User: The target is 8-oxo-dGTP diphosphatase from Novosphingobium: MILPVVAVALLREDGHILMQRRPEGKQHGGLWEFPGGKIDPGEGPIEAALREMDEELGVGLEARALMPVSFAHSDEVHSDERHRVLLLLYMARAWSGDPVAREGQQFAWVAPDALPDLDMPPLDIPLVRDLLRWIGAGATQGK

The starting binder is a nanobody: QVQLQESGGGLVQPGGSLRLSCAASGTLANILLLGWYRQAPGKERELVASINDFLTTKYAESVEGRFTISRDNVKNTLYLQMNSLKPEDTAMYYCRDIITGSWGQGTQVTVSS

Modelled complex:
């Protein structure tokens, strides 16, 4: 069974990206990840992204503000057979509200060139790479 | 907004040692990930070592076993002890609050052959 998960890269005007770190003792505790969560039964990926950003950070997103970036899956990255995870990464440049940690996590706005230096869960690593390629292509062209 | 200032660079012979310091203007304990980067002439800036708020460290392969990163949250200072220095360690060294992206101004380390 495939477990679909969504995540959102919130891209601030200065180019910083919101990352969060779960408390020690949770799955991926101490690791930095994009905020997000599981897609609920009967829910679409966009609906899940909007819901998760509100629940975790108090951030209001509109569907049209989400841009798909990339995806990753865990079938060969993990030896853990509990779930085969499909992680869908979106990004957004616009939202309402200032993020607040609503679930006991820490979060921080991270410089894009520092993202590869964070300790991250395996699935987030290729997503960071893909996000940075997208941002770097835009920065090179849109100067 | 933490200001960072490096010191301790200089000229040293191969095999020698140096200790770099990075003084923070604010409370270092609140910084979740600190690092030392270096930039050699004609090369891109690279992460040399990092230390998080749990004191977990990571090192670039090229310096592992020779360099030691540490942080003193009472003195608000980040350190890099560099032993067994090689000419390829010649670079400008920078400390960084990796999370916020804040950089120090750098200190030059030169290992003359």
């Amino acid at each position: 069974m495939i477990l679909p998960v969504v995540a959102v890269a919130l891209l601030r005007e200065d180019g910083h990206i919101l990352m969060q770190r779960r408390p020690e003792g949770k799955q991926h505790g101490g690791l930095w990840e994009f905020p997000g969560g599981k897609i609920d039964p009967g829910e679409g990926p966009i609906e899940a992204a909007l819901r998760e950003m509100d629940e975790e950070l108090g951030v209001g997103l509109e569907a049209r503000a989400l841009m798909p970036v990339s995806f990753a899956h865990s079938d060969e990255v993990h030896s853990d057979e509990r779930h085969r995870v499909l992680l869908l990464l979106y990004m957004a440049r616009a939202w309402s509200g200032d993020p607040v940690a609503r679930e006991g996590q820490q979060f921080a706005w991270v410089a894009p060139d520092a993202l590869p230096d964070l300790d991250m869960p395996p699935l987030d690593i290729p997503l960071v790479r893909d996000l940075l390629r997208w941002i770097g292509a835009g920065a090179t062209q849109g100067k | 907004q933490v200001q960072l200032q490096e010191s301790g660079g200089g000229l040293v012979q191969p095999g020698g040692s140096l200790r770099l310091s990075c003084a923070a203007s604010g409370t270092l304990a609140n910084i979740l990930l600190l690092g030392w980067y270096r930039q050699a002439p004609g090369k891109e800036r690279e992460l040399v070592a990092s230390i998080n708020d749990f004191l977990t460290t990571k090192y670039a392969e090229s310096v592992e076993g020779r360099f030691t990163i540490s942080r003193d949250n009472v003195k608000n200072t980040l350190y890099l002890q560099m032993n067994s220095l090689k000419p390829e360690d010649t670079a400008m060294y920078y400390c960084r609050d990796i999370i916020t992206g804040s950089w120090g101004q750098g200190t030059q380390v030169t290992v003359s052959s």

Where do they meet?

Expert: The site spans the target's strand residues His16, Arg21 and Trp32, helical Asp113 and Asp117, and loop residues Ala111, Leu118 and Asp119. Nanobody numbering is sequential. Every structure and effect here is computed, with no experimental confirmation. Each candidate is compared with the parent, the best design so far.

User: In the binder, CDR2's Phe54 rests against target Arg21 and Glu24, while CDR3's Ile99 contacts Trp32 and shares a backbone hydrogen bond with Ala111. Judge Phe54Tyr + Ile99Val: does predicted binding drop?

Expert: No, it holds steady, and the parent stays. Tyr54 keeps both neighbours. Val99 retains Trp32 without the backbone bond, and framework Tyr37 gains packing against target Asp117. These conservative changes may have offsetting effects.

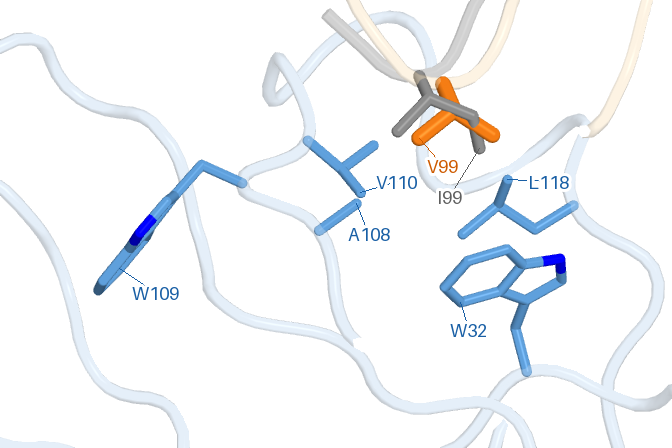
Ile99Val near Trp32, Val110 and Leu118, with the old side chain gray, the new one orange and target residues blue. Each close-up shows one of several predicted models, with close polar atoms joined by dashes; the text counts only contacts that most of the models share.

User: CDR3's Gly101 grazes target Ala111. Does Gly101Leu weaken or strengthen predicted binding?

Expert: It weakens it sharply, leaving no reliable pose. There may be too little room for leucine.

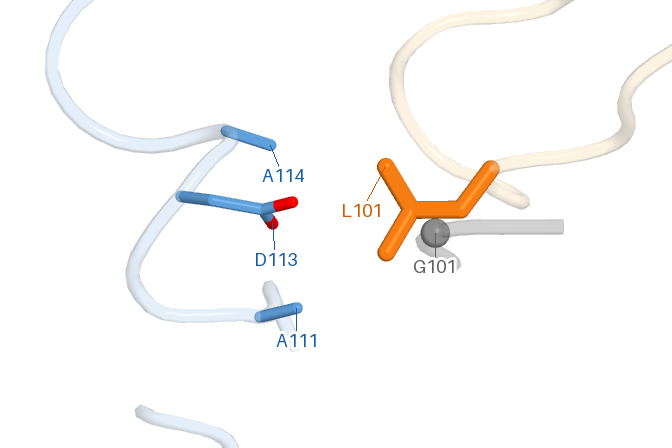
Gly101Leu beside target Ala111, Asp113 and Ala114.

User: Where does Gly101Ile, at that same spot by Ala111, land relative to the parent?

Expert: Far below it, with no dependable docking predicted. Isoleucine branches close to the backbone, so it may crowd the target or restrict a bend that glycine allows.

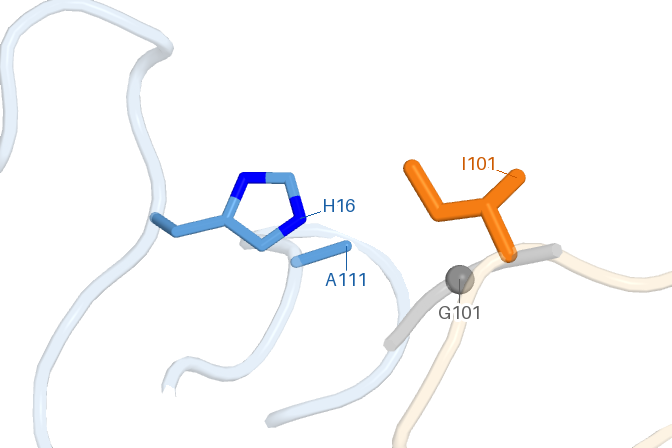
Gly101Ile with target His16 and Ala111.

User: CDR2's Leu55 has no consistent target contact. Explain what Leu55Gly does to modelled binding.

Expert: It enhances binding, and this becomes the parent. Gly55 makes no lasting contact either, so contacts don't explain the gain. Perhaps the loop settles more easily.

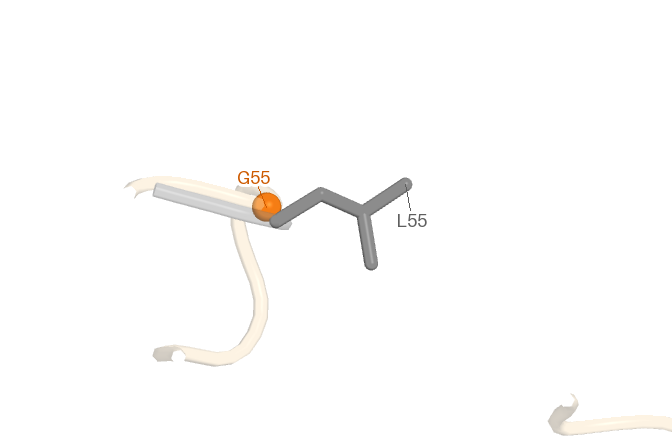
Leu55Gly, with no target residue close enough to draw.

User: Does Gly101Arg, replacing the glycine that brushes Ala111, show enhanced predicted affinity?

Expert: No, it is greatly diminished, and the pose becomes uncertain. A flexible, charged side chain fares like the hydrophobic ones, suggesting a limit on space or backbone shape.

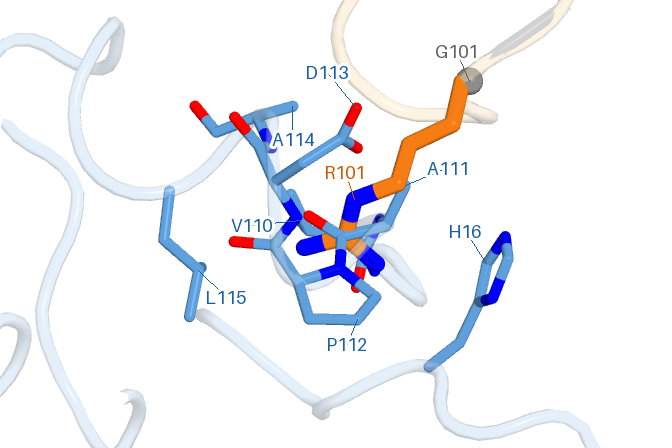
Gly101Arg laid onto the parent's pose, near target His16, Ala111 and Asp113.

User: CDR1's Asn30 has no stable target contact, and CDR3's Thr100 makes a backbone hydrogen bond to target His16. Judge Asn30Ser + Thr100Pro: does predicted binding drop?

Expert: No, it climbs, and both changes carry forward. Ser30 stays uninvolved, Pro100 keeps the bond, and binder Ile99 gains contact with target Leu118. Proline may steady CDR3, though this pair cannot apportion the credit.

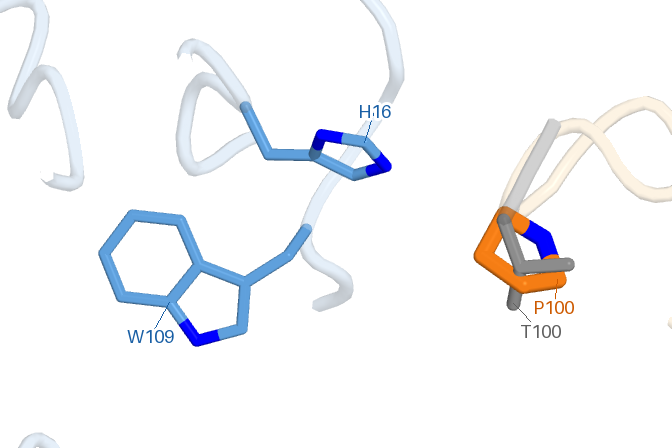
Thr100Pro beside target His16 and Trp109.

User: CDR2's Asp53 forms a salt bridge with target Arg21. Does Asp53Gly weaken or strengthen modelled binding?

Expert: It weakens it severely, and no convincing pose emerges. Removing the carboxylate probably costs an anchor, and glycine may also loosen the loop.

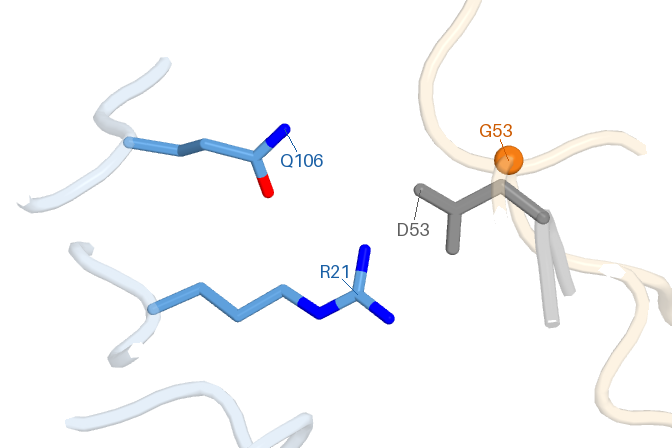
Asp53Gly near target Arg21 and Gln106.

User: CDR1's Leu32 lies against target Trp32, and CDR3's Arg96 pairs with target Asp113. Where does Leu32Phe + Arg96Gln land?

Expert: Far below the parent, without a trustworthy predicted pose. Phenylalanine could crowd the tryptophan, and neutral glutamine cannot form the salt bridge. Either or both could be responsible.

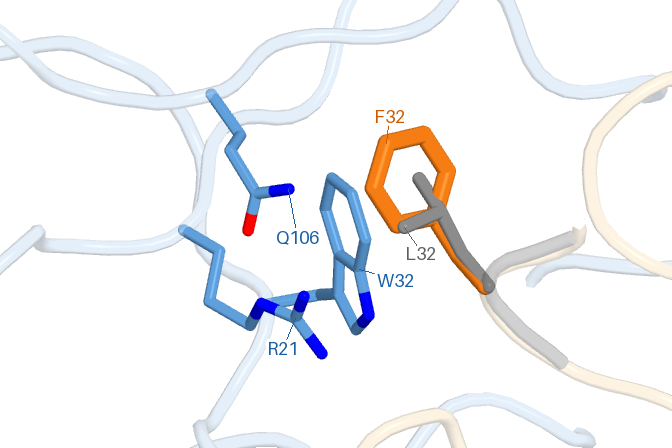
Leu32Phe laid onto the parent's pose, near target Arg21, Trp32 and Gln106.

User: CDR3's Ile98 only skims target Ala114 and Asp117. Explain what Ile98Gln does to predicted binding.

Expert: It impairs binding heavily, leaving the placement unresolved. Such light contacts hardly explain that. Isoleucine may support the loop's shape in a way polar glutamine cannot.

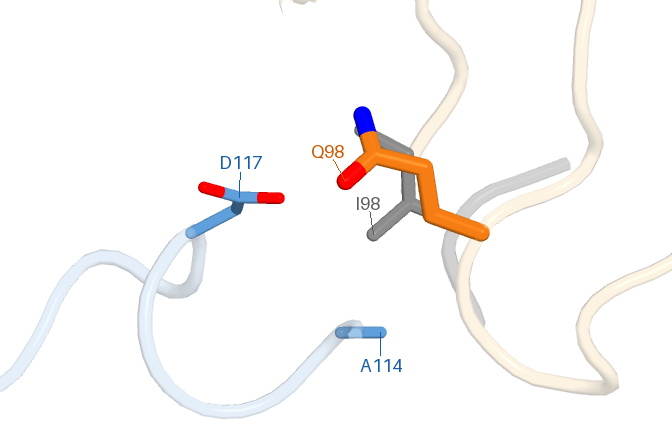
Ile98Gln beside target Ala114 and Asp117.

User: Binder Phe54 now leans on target Arg21 and Gly30, and Pro100 bonds to His16. Does Phe54Leu + Pro100Thr show enhanced predicted affinity?

Expert: No, it is diminished. Leu54 just grazes target Glu24. Thr100 keeps the backbone bond, but binder Ile99 loses Leu118. Giving up proline's rigidity may matter, although the changes aren't separated here.

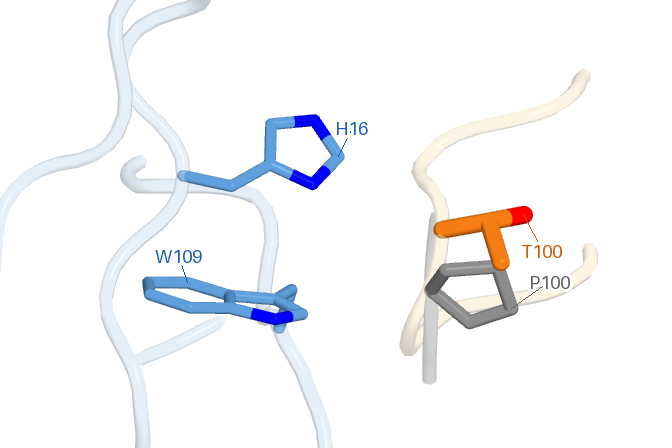
Pro100Thr with target His16 and Trp109.

User: With binder Leu32 against target Trp32 and Pro100 bonded to His16, judge Leu32Gln + Pro100Tyr: does modelled binding drop?

Expert: Yes, it drops. Gln32 still meets the tryptophan, while Tyr100 trades the His16 bond for contact with target Ala108, and Ile99 loses Leu118. Either the polar side chain beside the ring or an altered CDR3 could contribute.

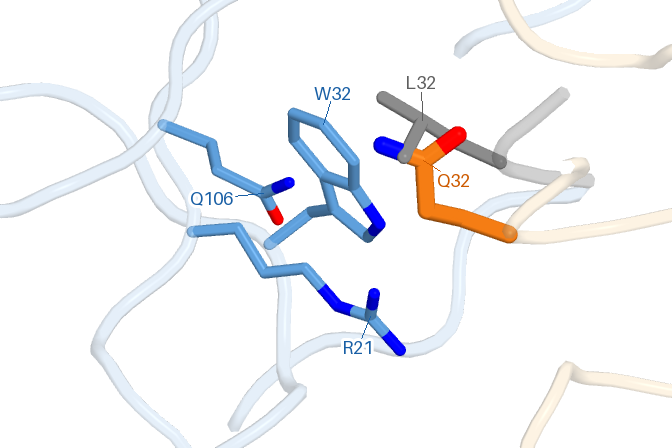
Leu32Gln near target Arg21, Trp32 and Gln106.

User: CDR1's Leu33 nestles against target Leu118. Does Leu33Phe weaken or strengthen predicted binding?

Expert: It weakens it greatly, with no settled pose. Both residues are hydrophobic, so the likely problem is fitting a larger, rigid ring.

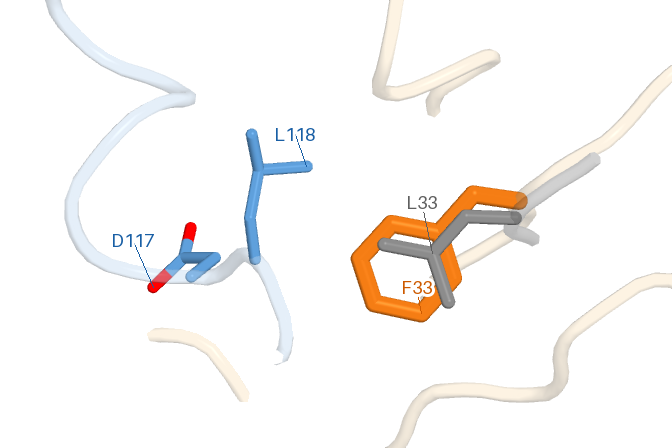
Leu33Phe beside target Asp117 and Leu118.

User: Where does Arg96Ile land, changing only the binder's salt-bridge partner for Asp113?

Expert: Below the parent in the predictions. Ile96 makes no steady target contact, and Ile99 loses Leu118. Arginine's reach and positive charge appear to suit this acidic helix.

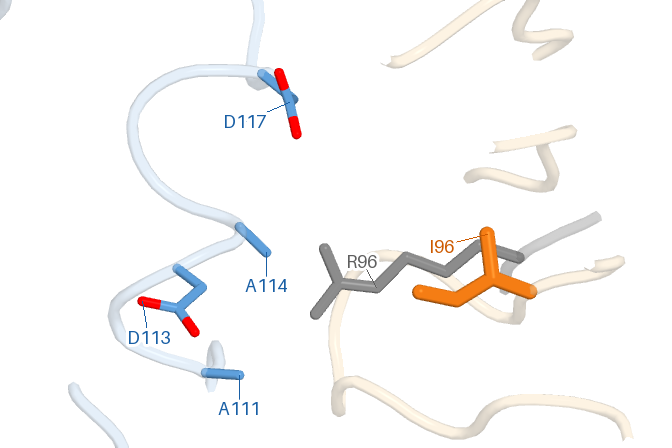
Arg96Ile near target Ala111, Asp113, Ala114 and Asp117.

User: Explain what Pro100Leu does to predicted binding, at the binder position whose backbone bonds to His16.

Expert: It impairs binding. Leu100 only brushes His16, and Ile99 again loses Leu118. This single change supports a role for proline itself, plausibly in holding the backbone in place.

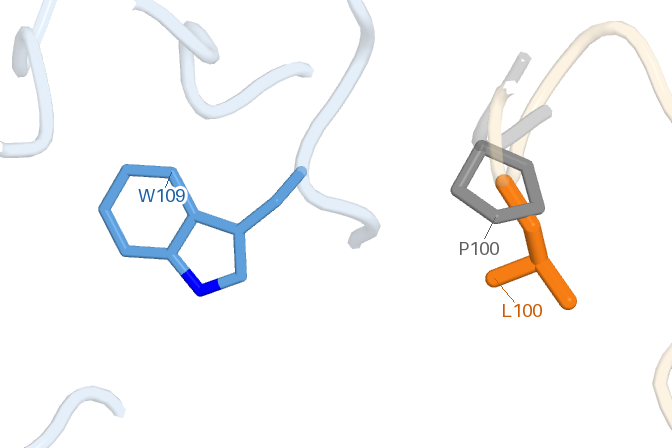
Pro100Leu beside target Trp109.

User: Does Phe54Ala, replacing the binder ring against Arg21 and Gly30, show enhanced predicted affinity?

Expert: Yes, enhanced, making it the parent. Ala54 has no persistent target contact, but binder Leu32 gains packing against target Gln106. Less bulk may let the neighbouring loop sit closer. Ile99 loses Leu118 here too, so that contact seems dispensable.

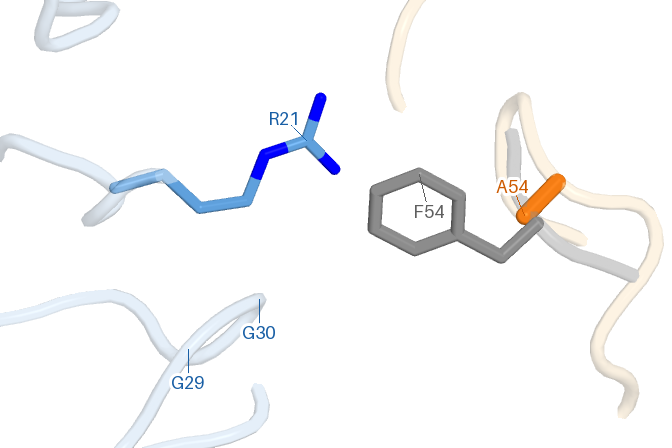
Phe54Ala near target Arg21, Gly29 and Gly30.

User: Binder Asp53 still pairs with target Arg21. Judge Asp53Gln: does predicted binding drop?

Expert: Yes, it drops. Gln53 finds no steady partner. Together with the glycine result, this suggests the negative charge matters and polarity alone is not enough.

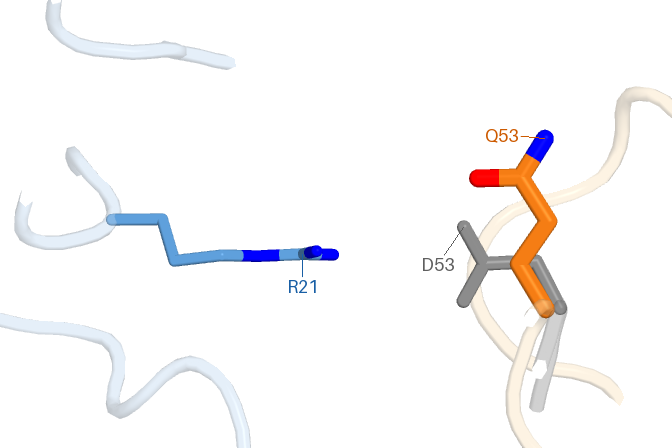
Asp53Gln beside target Arg21.

User: Which design comes out best overall?

Expert: The one carrying Asn30Ser + Phe54Ala + Leu55Gly + Thr100Pro, with a confidently modelled interface and predicted binding far above the start.

Its sequence is: QVQLQESGGGLVQPGGSLRLSCAASGTLASILLLGWYRQAPGKERELVASINDAGTTKYAESVEGRFTISRDNVKNTLYLQMNSLKPEDTAMYYCRDIIPGSWGQGTQVTVSS

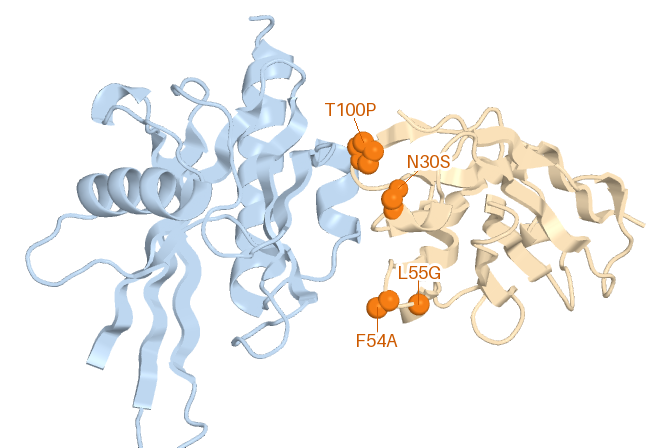
The final complex, with the target pale blue, the binder pale orange and side chains that differ from the start as orange spheres.

User: What does this target want from a binder?

Expert: The predictions favor complementary charges: binder Asp53 against target Arg21, and Arg96 against Asp113. Binder Lys58 also pairs with Asp119, while Tyr37 hydrogen-bonds to Asp117 and Leu47 rests against it, though no candidate varies those three.

They also favor aliphatic packing, with binder Leu32 on target Trp32 and Gln106, and Ile99 on Trp32 and Val110, alongside Leu33 and Ile98. Backbone hydrogen bonds link binder Ile99 to Ala111 and Pro100 to His16. Proline is preferred at 100, glycine at 101, and small residues at 54 and 55.

The changes to avoid, by these predictions, are bulk at 101, phenylalanine at 33, glutamine at 98, and losing the charge at 53 or 96.